The target was a bacterial RNA polymerase sigma factor 54 DNA-binding domain-containing protein.

Target sequence: MVNKDGDEISTIEIKKTLKLIIESEDKAKPLSDIELSENLSNKGYKVARRTVSKYREQLDIPVARLRKELQ

Starting nanobody, numbered sequentially along the chain: EVQLVESGGGLVQPGGSLRLSCAASGFPFDISSMSWVRQAPGKGLEWVADIFAIGNRTYYVDSVKGRFTISRDNAKKSLYLQMNSLRAEDTAVYYCARTAIYRRNKLYFHHRGQGTLVTVSS

Folding the sequences together gives this model.
């Protein structure tokens, strides 16, 4: 269902995609916010690194350094 | 040991169709996001499509949208790429890959197969 504000639909889709990318990442080498921005852009979502950082924080997902799992 | 084995490539005329398959073993396929990537003659690797484990969400590079469909069968541990309306520029070796991702314009992946050749020519 499309709501009254097309920007909200775009934001929801971008956040969903961002979450999927992070969930699939190699935790030995997590993706930085600029790398996340790059991969979102390759999927058709042109968002700046600053916007990626904002959306990641809204999803309660920590920065790459804090997501890293040592082998 | 992780194994990814692609099949289904061949010679096809422009406008034709092919269905690629990838048999996977040695890793938990059903919770792994999977990709198709390709390498045209004399070119670098290009990401083609993703299918994410969660929600079975799919994404495609713009040049194949509406023509290619990625799918998976977790029971058979298989990944598929249905390619319709093929064009000469789709000629490439196609690889099944775990988690293909770009880092500074280079494509990286956890594992890939040996590839299957698709040639689109009259």
């Amino acid at each position: 269902m499309v709501n009254k504000d097309g920007d909200e639909i775009s934001t929801i889709e971008i956040k969903k995609t961002l979450k999927l990318i992070i969930e699939s990442e190699d935790k030995a080498k997590p993706l930085s916010d600029i790398e996340l921005s790059e991969n979102l852009s390759n999927k058709g979502y042109k968002v700046a690194r600053r916007t990626v950082s904002k959306y990641r924080e809204q999803l309660d997902i920590p920065v790459a350094r804090l997501r890293k799992e040592l082998q | 040991e992780v194994q990814l084995v692609e099949s289904g490539g061949g010679l096809v005329q422009p406008g034709g169709s092919l269905r690629l398959s990838c048999a996977a073993s040695g890793f938990p396929f059903d919770i792994s996001s999977m990709s198709w990537v390709r390498q045209a003659p004399g070119k670098g690797l290009e990401w083609v499509a993703d299918i994410f484990a969660i929600g079975n969400r799919t994404y495609y590079v713009d040049s194949v949208k509406g023509r290619f469909t990625i799918s998976r069968d977790n029971a058979k541990k298989s990944l598929y790429l249905q390619m319709n309306s093929l064009r000469a520029e789709d000629t490439a070796v196609y690889y099944c890959a775990r988690t293909a991702i770009y880092r500074r314009n280079k494509l990286y992946f956890h594992h890939r197969g040996q590839g299957t050749l698709v040639t689109v020519s009259s």

All structures and effects on binding described here were computed predictions, and none was measured.

With Ser33Leu in CDR1 and Arg103Phe in CDR3 in place, predicted binding was far weaker than for the starting design. Binder Ser33 had hydrogen-bonded to target Ser24. Binder Arg103 had formed a salt bridge with target Glu35, hydrogen-bonded to the backbone of target Lys29 and rested against target Leu31. Neither hydrophobic replacement could supply those polar bonds, but no reliable complex was obtained, and the loss could not be assigned to either edit.

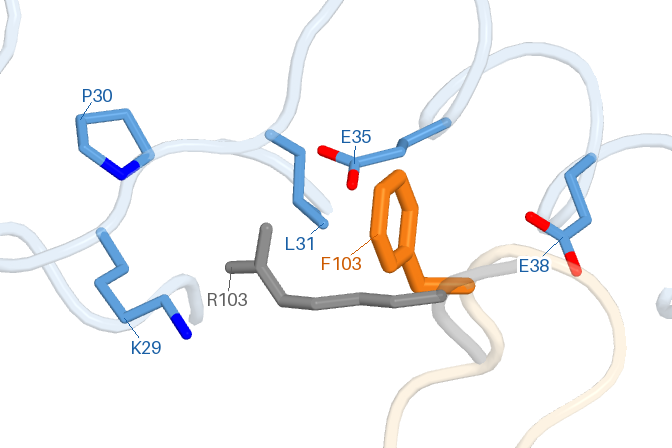
Arg103Phe is overlaid on the earlier pose, with the old side chain gray, the new one orange and target residues, including Lys29, Leu31 and Glu35, blue. The close-ups each come from a single predicted structure, whose polar contacts are dashed; the text counts only contacts that most of the models share.

The sequence containing Thr99Asn in CDR3 was predicted to bind more tightly than the start. Threonine had only grazed target Ser24, whereas asparagine hydrogen-bonded to its backbone, probably because the amide reached farther. This sequence became the working design.

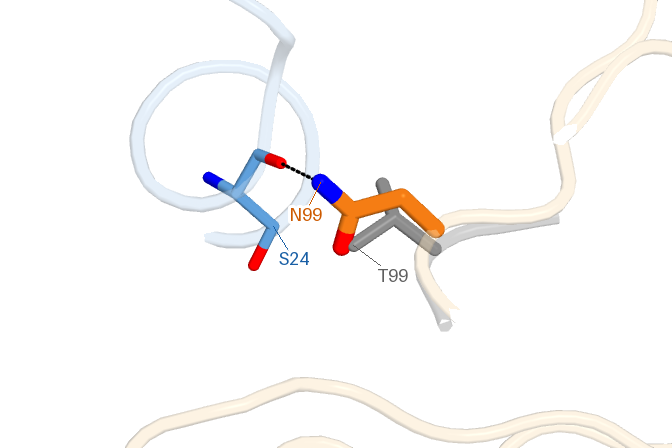
Thr99Asn is shown beside target Ser24.

Arg104Gly in CDR3 pushed predicted binding sharply downward. The backbone hydrogen bond from this position to target Glu38 disappeared. Binder Tyr102 and Asn105 also lost their contacts with that glutamate, and binder Phe52 came away from target Ser24. The flexibility of glycine may have unsettled the whole loop.

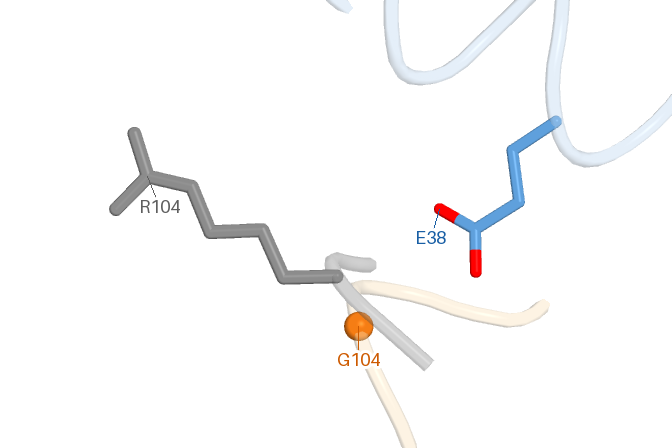
Arg104Gly is shown beside target Glu38.

The computed outcome of Phe52Leu in CDR2 was a large loss of binding. The phenyl ring had nestled against target Leu20, Ile21, Ser24 and Lys43, all in helices. The leucine variant could not be placed on the target with confidence, suggesting that a smaller, branched side chain covered this patch poorly despite being hydrophobic.

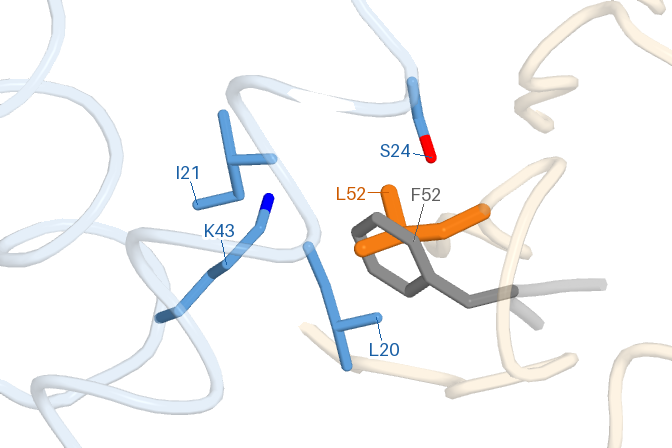
Phe52Leu is shown among target Leu20, Ile21, Ser24 and Lys43.

With Arg103Lys in place, modelled binding was far weaker than for the working design. The positive charge remained, yet no dependable binding geometry emerged. Arginine had engaged both target Glu35 and the backbone of target Lys29, despite that lysine's like charge. Its broad guanidinium group probably served the two partners better than a single amine could.

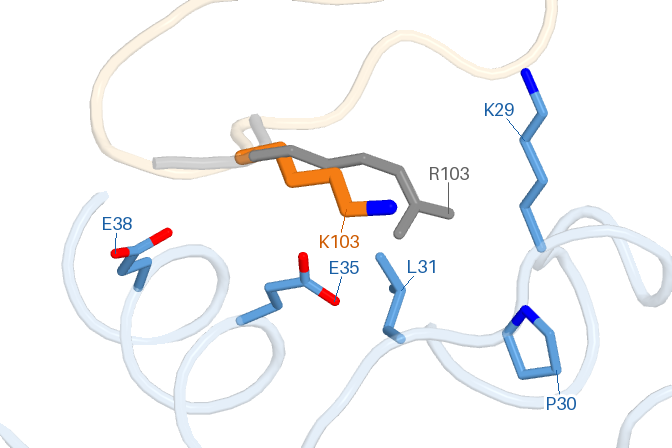
Arg103Lys is shown near target Lys29, Leu31 and Glu35.

The sequence containing Phe52Met was expected to bind much more loosely. Methionine still lay against target Leu20 but no longer against target Ile21, Ser24 or Lys43, and binder His110 lost contact with target Asp26. A flexible chain apparently could not replace the flat face of the ring.

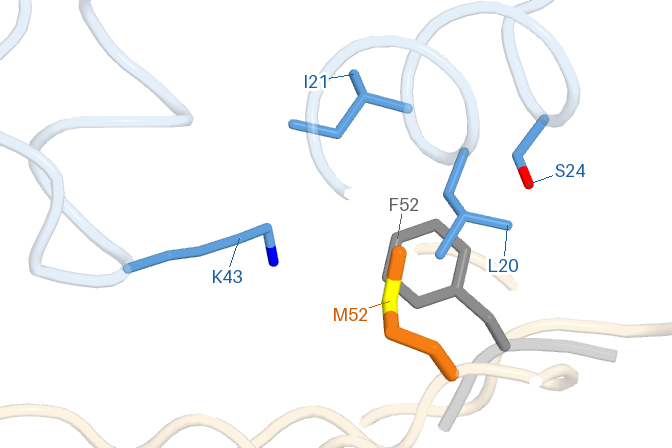
Phe52Met is shown among target Leu20, Ile21, Ser24 and Lys43.

Arg103Thr drove predicted binding steeply downward. The complex was too uncertain for new contacts to be read. Threonine, being short and neutral, could not form the salt bridge to target Glu35 and was unlikely to reach the target loop carrying Lys29 and Leu31.

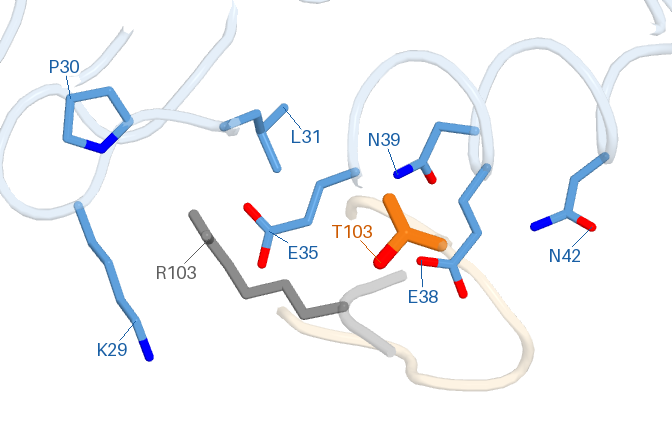
Arg103Thr is overlaid on the earlier pose near target Lys29, Leu31 and Glu35.

The predicted outcome of Asn105Gly in CDR3 was an improvement in binding. Both residues hydrogen-bonded to target Glu38 through their backbone, so the contacts did not explain the gain. Glycine may have made the local loop conformation easier to adopt. The edit joined Thr99Asn in the working design.

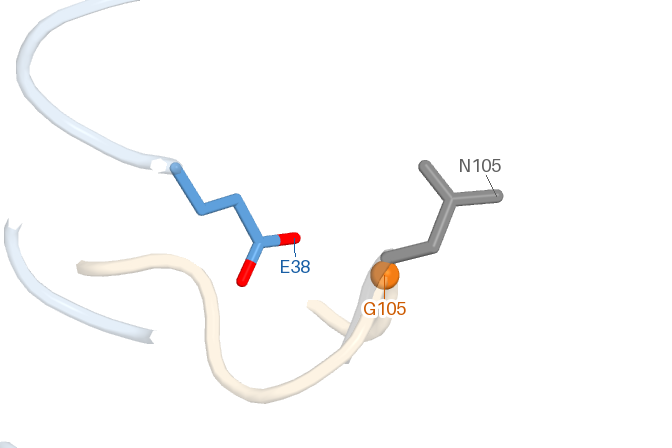
Asn105Gly is shown beside target Glu38.

With Arg104Ser in place, computed binding was weaker than for the updated working design. Serine preserved the backbone hydrogen bond to target Glu38, leaving no lost contact to account for the decline. Arginine's length or charge may have helped beside this acidic stretch of helix.

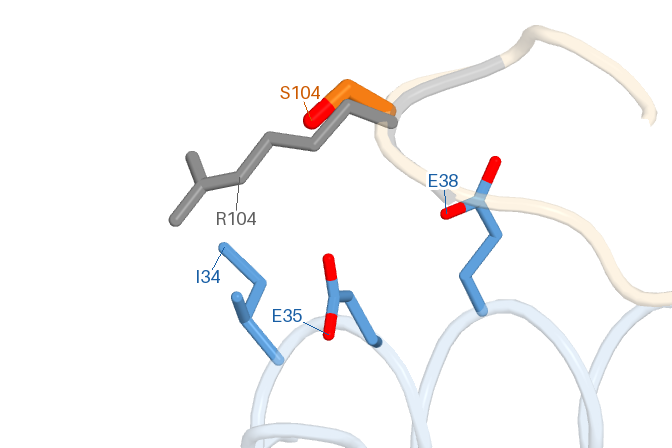
Arg104Ser is shown near target Ile34, Glu35 and Glu38.

The sequence containing Ile31Lys and Ser33Ala, both in CDR1, was predicted to bind more tightly. Binder position 31 had no persistent target contact before or after, while position 33 exchanged its hydrogen bond to target Ser24 for a glancing contact. That bond therefore appeared dispensable, although the contacts neither explained the gain nor showed which edit produced it. Both edits entered the working design.

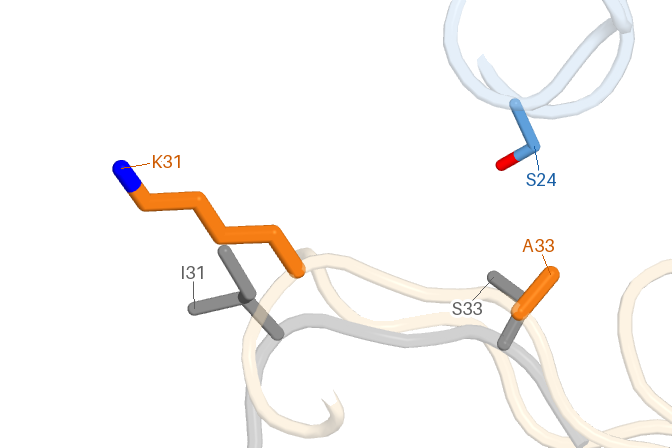
Ser33Ala and Ile31Lys are shown with target Ser24.

Arg57Lys in CDR2 left predicted binding essentially where it was. Lysine stayed against target Leu20 but gave up the salt bridge to target Glu13 and the contact with target Lys16, while binder His110 gained a hydrogen bond to target Asp26. That bond, or relief from the like charge of target Lys16, may have offset the loss. The working design kept Arg57.

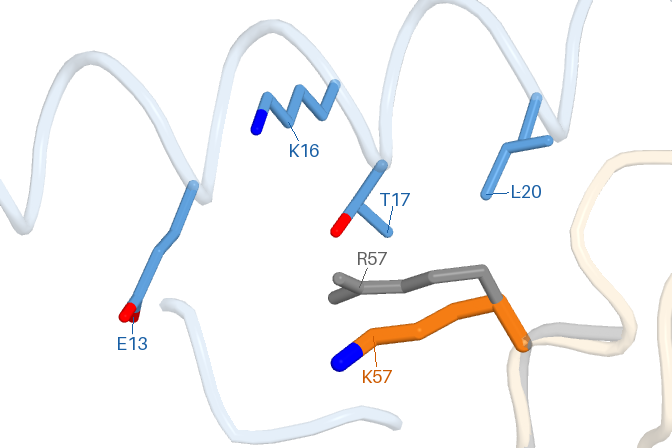
Arg57Lys is shown near target Glu13, Lys16, Thr17 and Leu20.

The modelled outcome of Tyr102Ser in CDR3 was a loss of binding. Serine retained the contact with target Glu38 and the backbone hydrogen bond to target Asn39, but replaced tyrosine's packing against target Asn42 with a hydrogen bond. Neighbouring binder Ile101 also lost contact with target Asn39. The surface covered by the ring seemed to be worth more than the new polar bond.

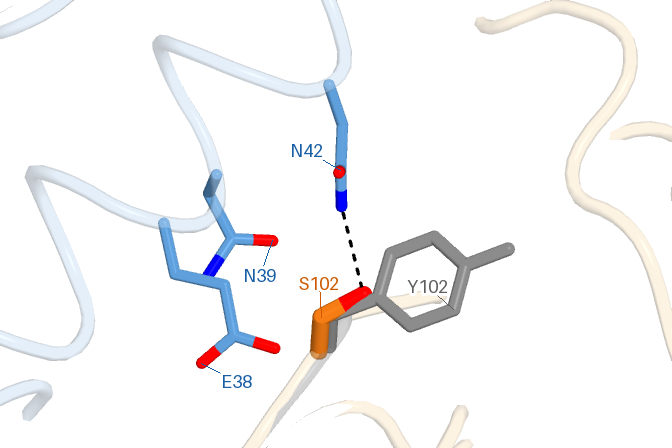
Tyr102Ser is shown against target Glu38, Asn39 and Asn42.

With Asp50Trp in CDR2, predicted binding was far weaker than for the working design. The salt bridge to target Lys43 gave way to simple packing. Binder Phe52 separated from target Ile21 and binder Ile54 from target Leu20, although binder His110 gained a hydrogen bond to target Asp26. Besides removing a charge pair, the bulky indole probably displaced its neighbours.

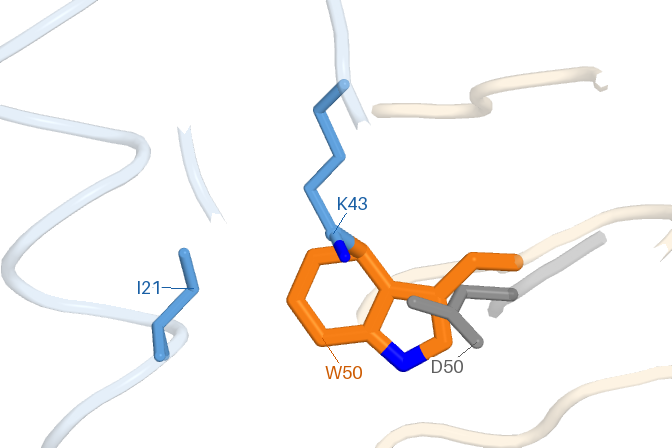
Asp50Trp is shown near target Ile21 and Lys43.

The sequence containing Ala33Gly and Arg104Lys was expected to bind much more loosely. Alanine had lightly touched target Ser24, and the arginine backbone had hydrogen-bonded to target Glu38, but the variant yielded no trustworthy complex for comparison. Added flexibility in CDR1, loss of the guanidinium group in CDR3, or both could have been responsible.

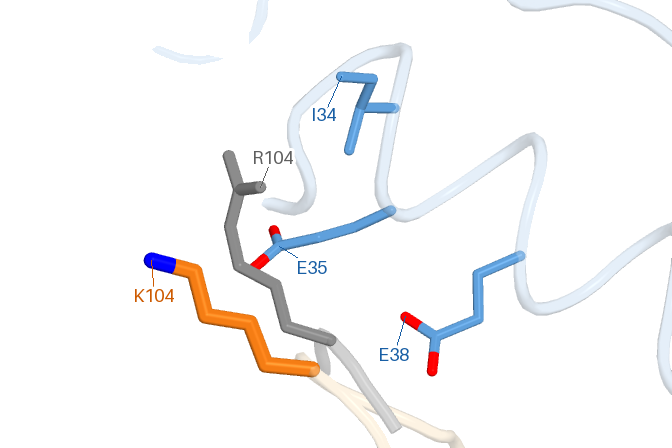
Arg104Lys is shown near target Ile34, Glu35 and Glu38.

Together, Arg103Lys and His110Asn in CDR3 pushed computed binding downward. Lysine kept the hydrogen bond to the backbone of target Lys29 and still lay against target Leu31 and Glu35, but the salt bridge was gone. Asparagine hydrogen-bonded to target Asp26 where histidine had packed, and binder Arg57 lost its packing against target Lys16. The missing salt bridge was a plausible cause. The decline was milder than for Arg103Lys alone, but the working design had since changed, so His110Asn could not be credited.

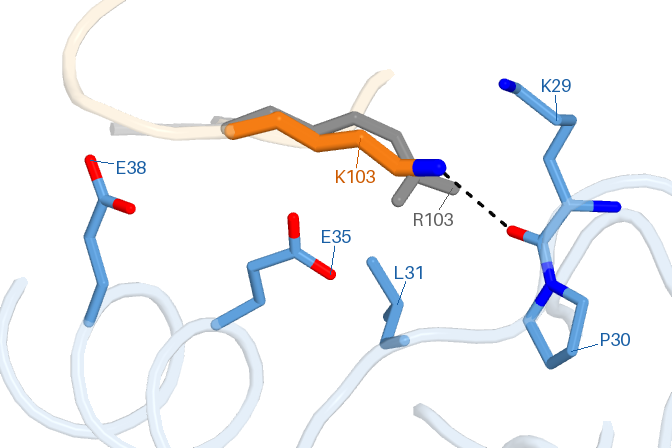
Arg103Lys is shown with target Lys29, Pro30, Leu31, Glu35 and Glu38.

The predicted outcome of Phe52Met with Ile54Asn, both in CDR2, was a loss of binding. Of the ring's target partners, methionine again retained only Leu20. Isoleucine had also leaned on that leucine, whereas asparagine made no lasting contact. Both edits thinned the hydrophobic cover of this helix, which probably explained the result, though their shares could not be separated.

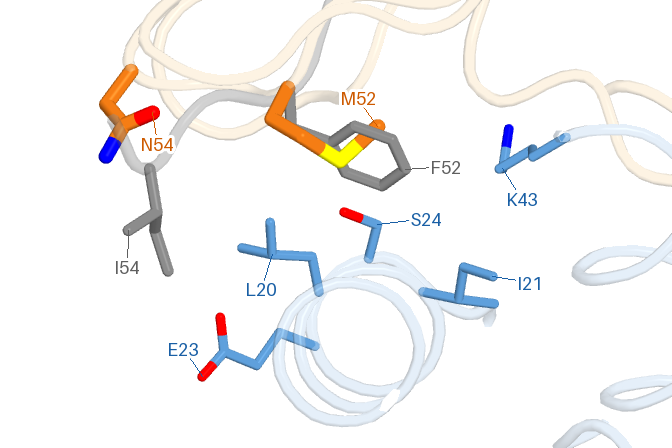
Phe52Met and Ile54Asn are shown near target Leu20, Ile21, Glu23, Ser24 and Lys43.

The best design overall carried Ile31Lys, Ser33Ala, Thr99Asn and Asn105Gly. It was predicted to bind far better than the start, and its interface was modelled with moderate confidence.

Final sequence: EVQLVESGGGLVQPGGSLRLSCAASGFPFDKSAMSWVRQAPGKGLEWVADIFAIGNRTYYVDSVKGRFTISRDNAKKSLYLQMNSLRAEDTAVYYCARNAIYRRGKLYFHHRGQGTLVTVSS

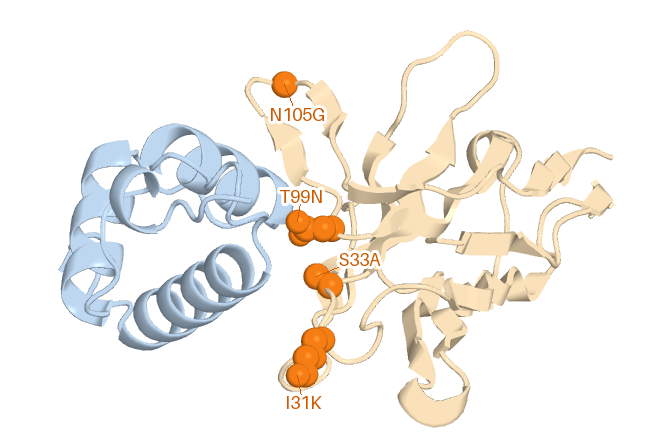
The final complex is shown with the target pale blue, the binder pale orange and the side chains that differ from the start as orange spheres.

Against this target, the predictions favored a binder anchored through CDR2 and CDR3. In CDR2 they favored aromatic Phe52 on the target patch of Leu20, Ile21, Ser24 and Lys43, and small, acidic Asp50 paired with that lysine. Hydrophobic Ile54 added cover on target Leu20, and binder position 57 accepted either arginine or lysine. Binder Tyr59 and framework Trp47 also contacted the target but were never varied.

In CDR3 the predictions favored Arg103 linking target Glu35 to the target Lys29 backbone, the Tyr102 ring along target Glu38 and Asn42, and the Asn99 amide reaching the backbone of target Ser24. Binder positions 104 and 105 both held target Glu38 through their backbone, yet the first did best as arginine and the second as glycine. In CDR1, Lys31 and Ala33 were favored as a pair. The changes to avoid, according to the predictions, were aliphatic substitutes for Phe52, a bulky neutral residue in place of Asp50, small side chains at binder positions 102 and 104, and replacement of Arg103, even by lysine.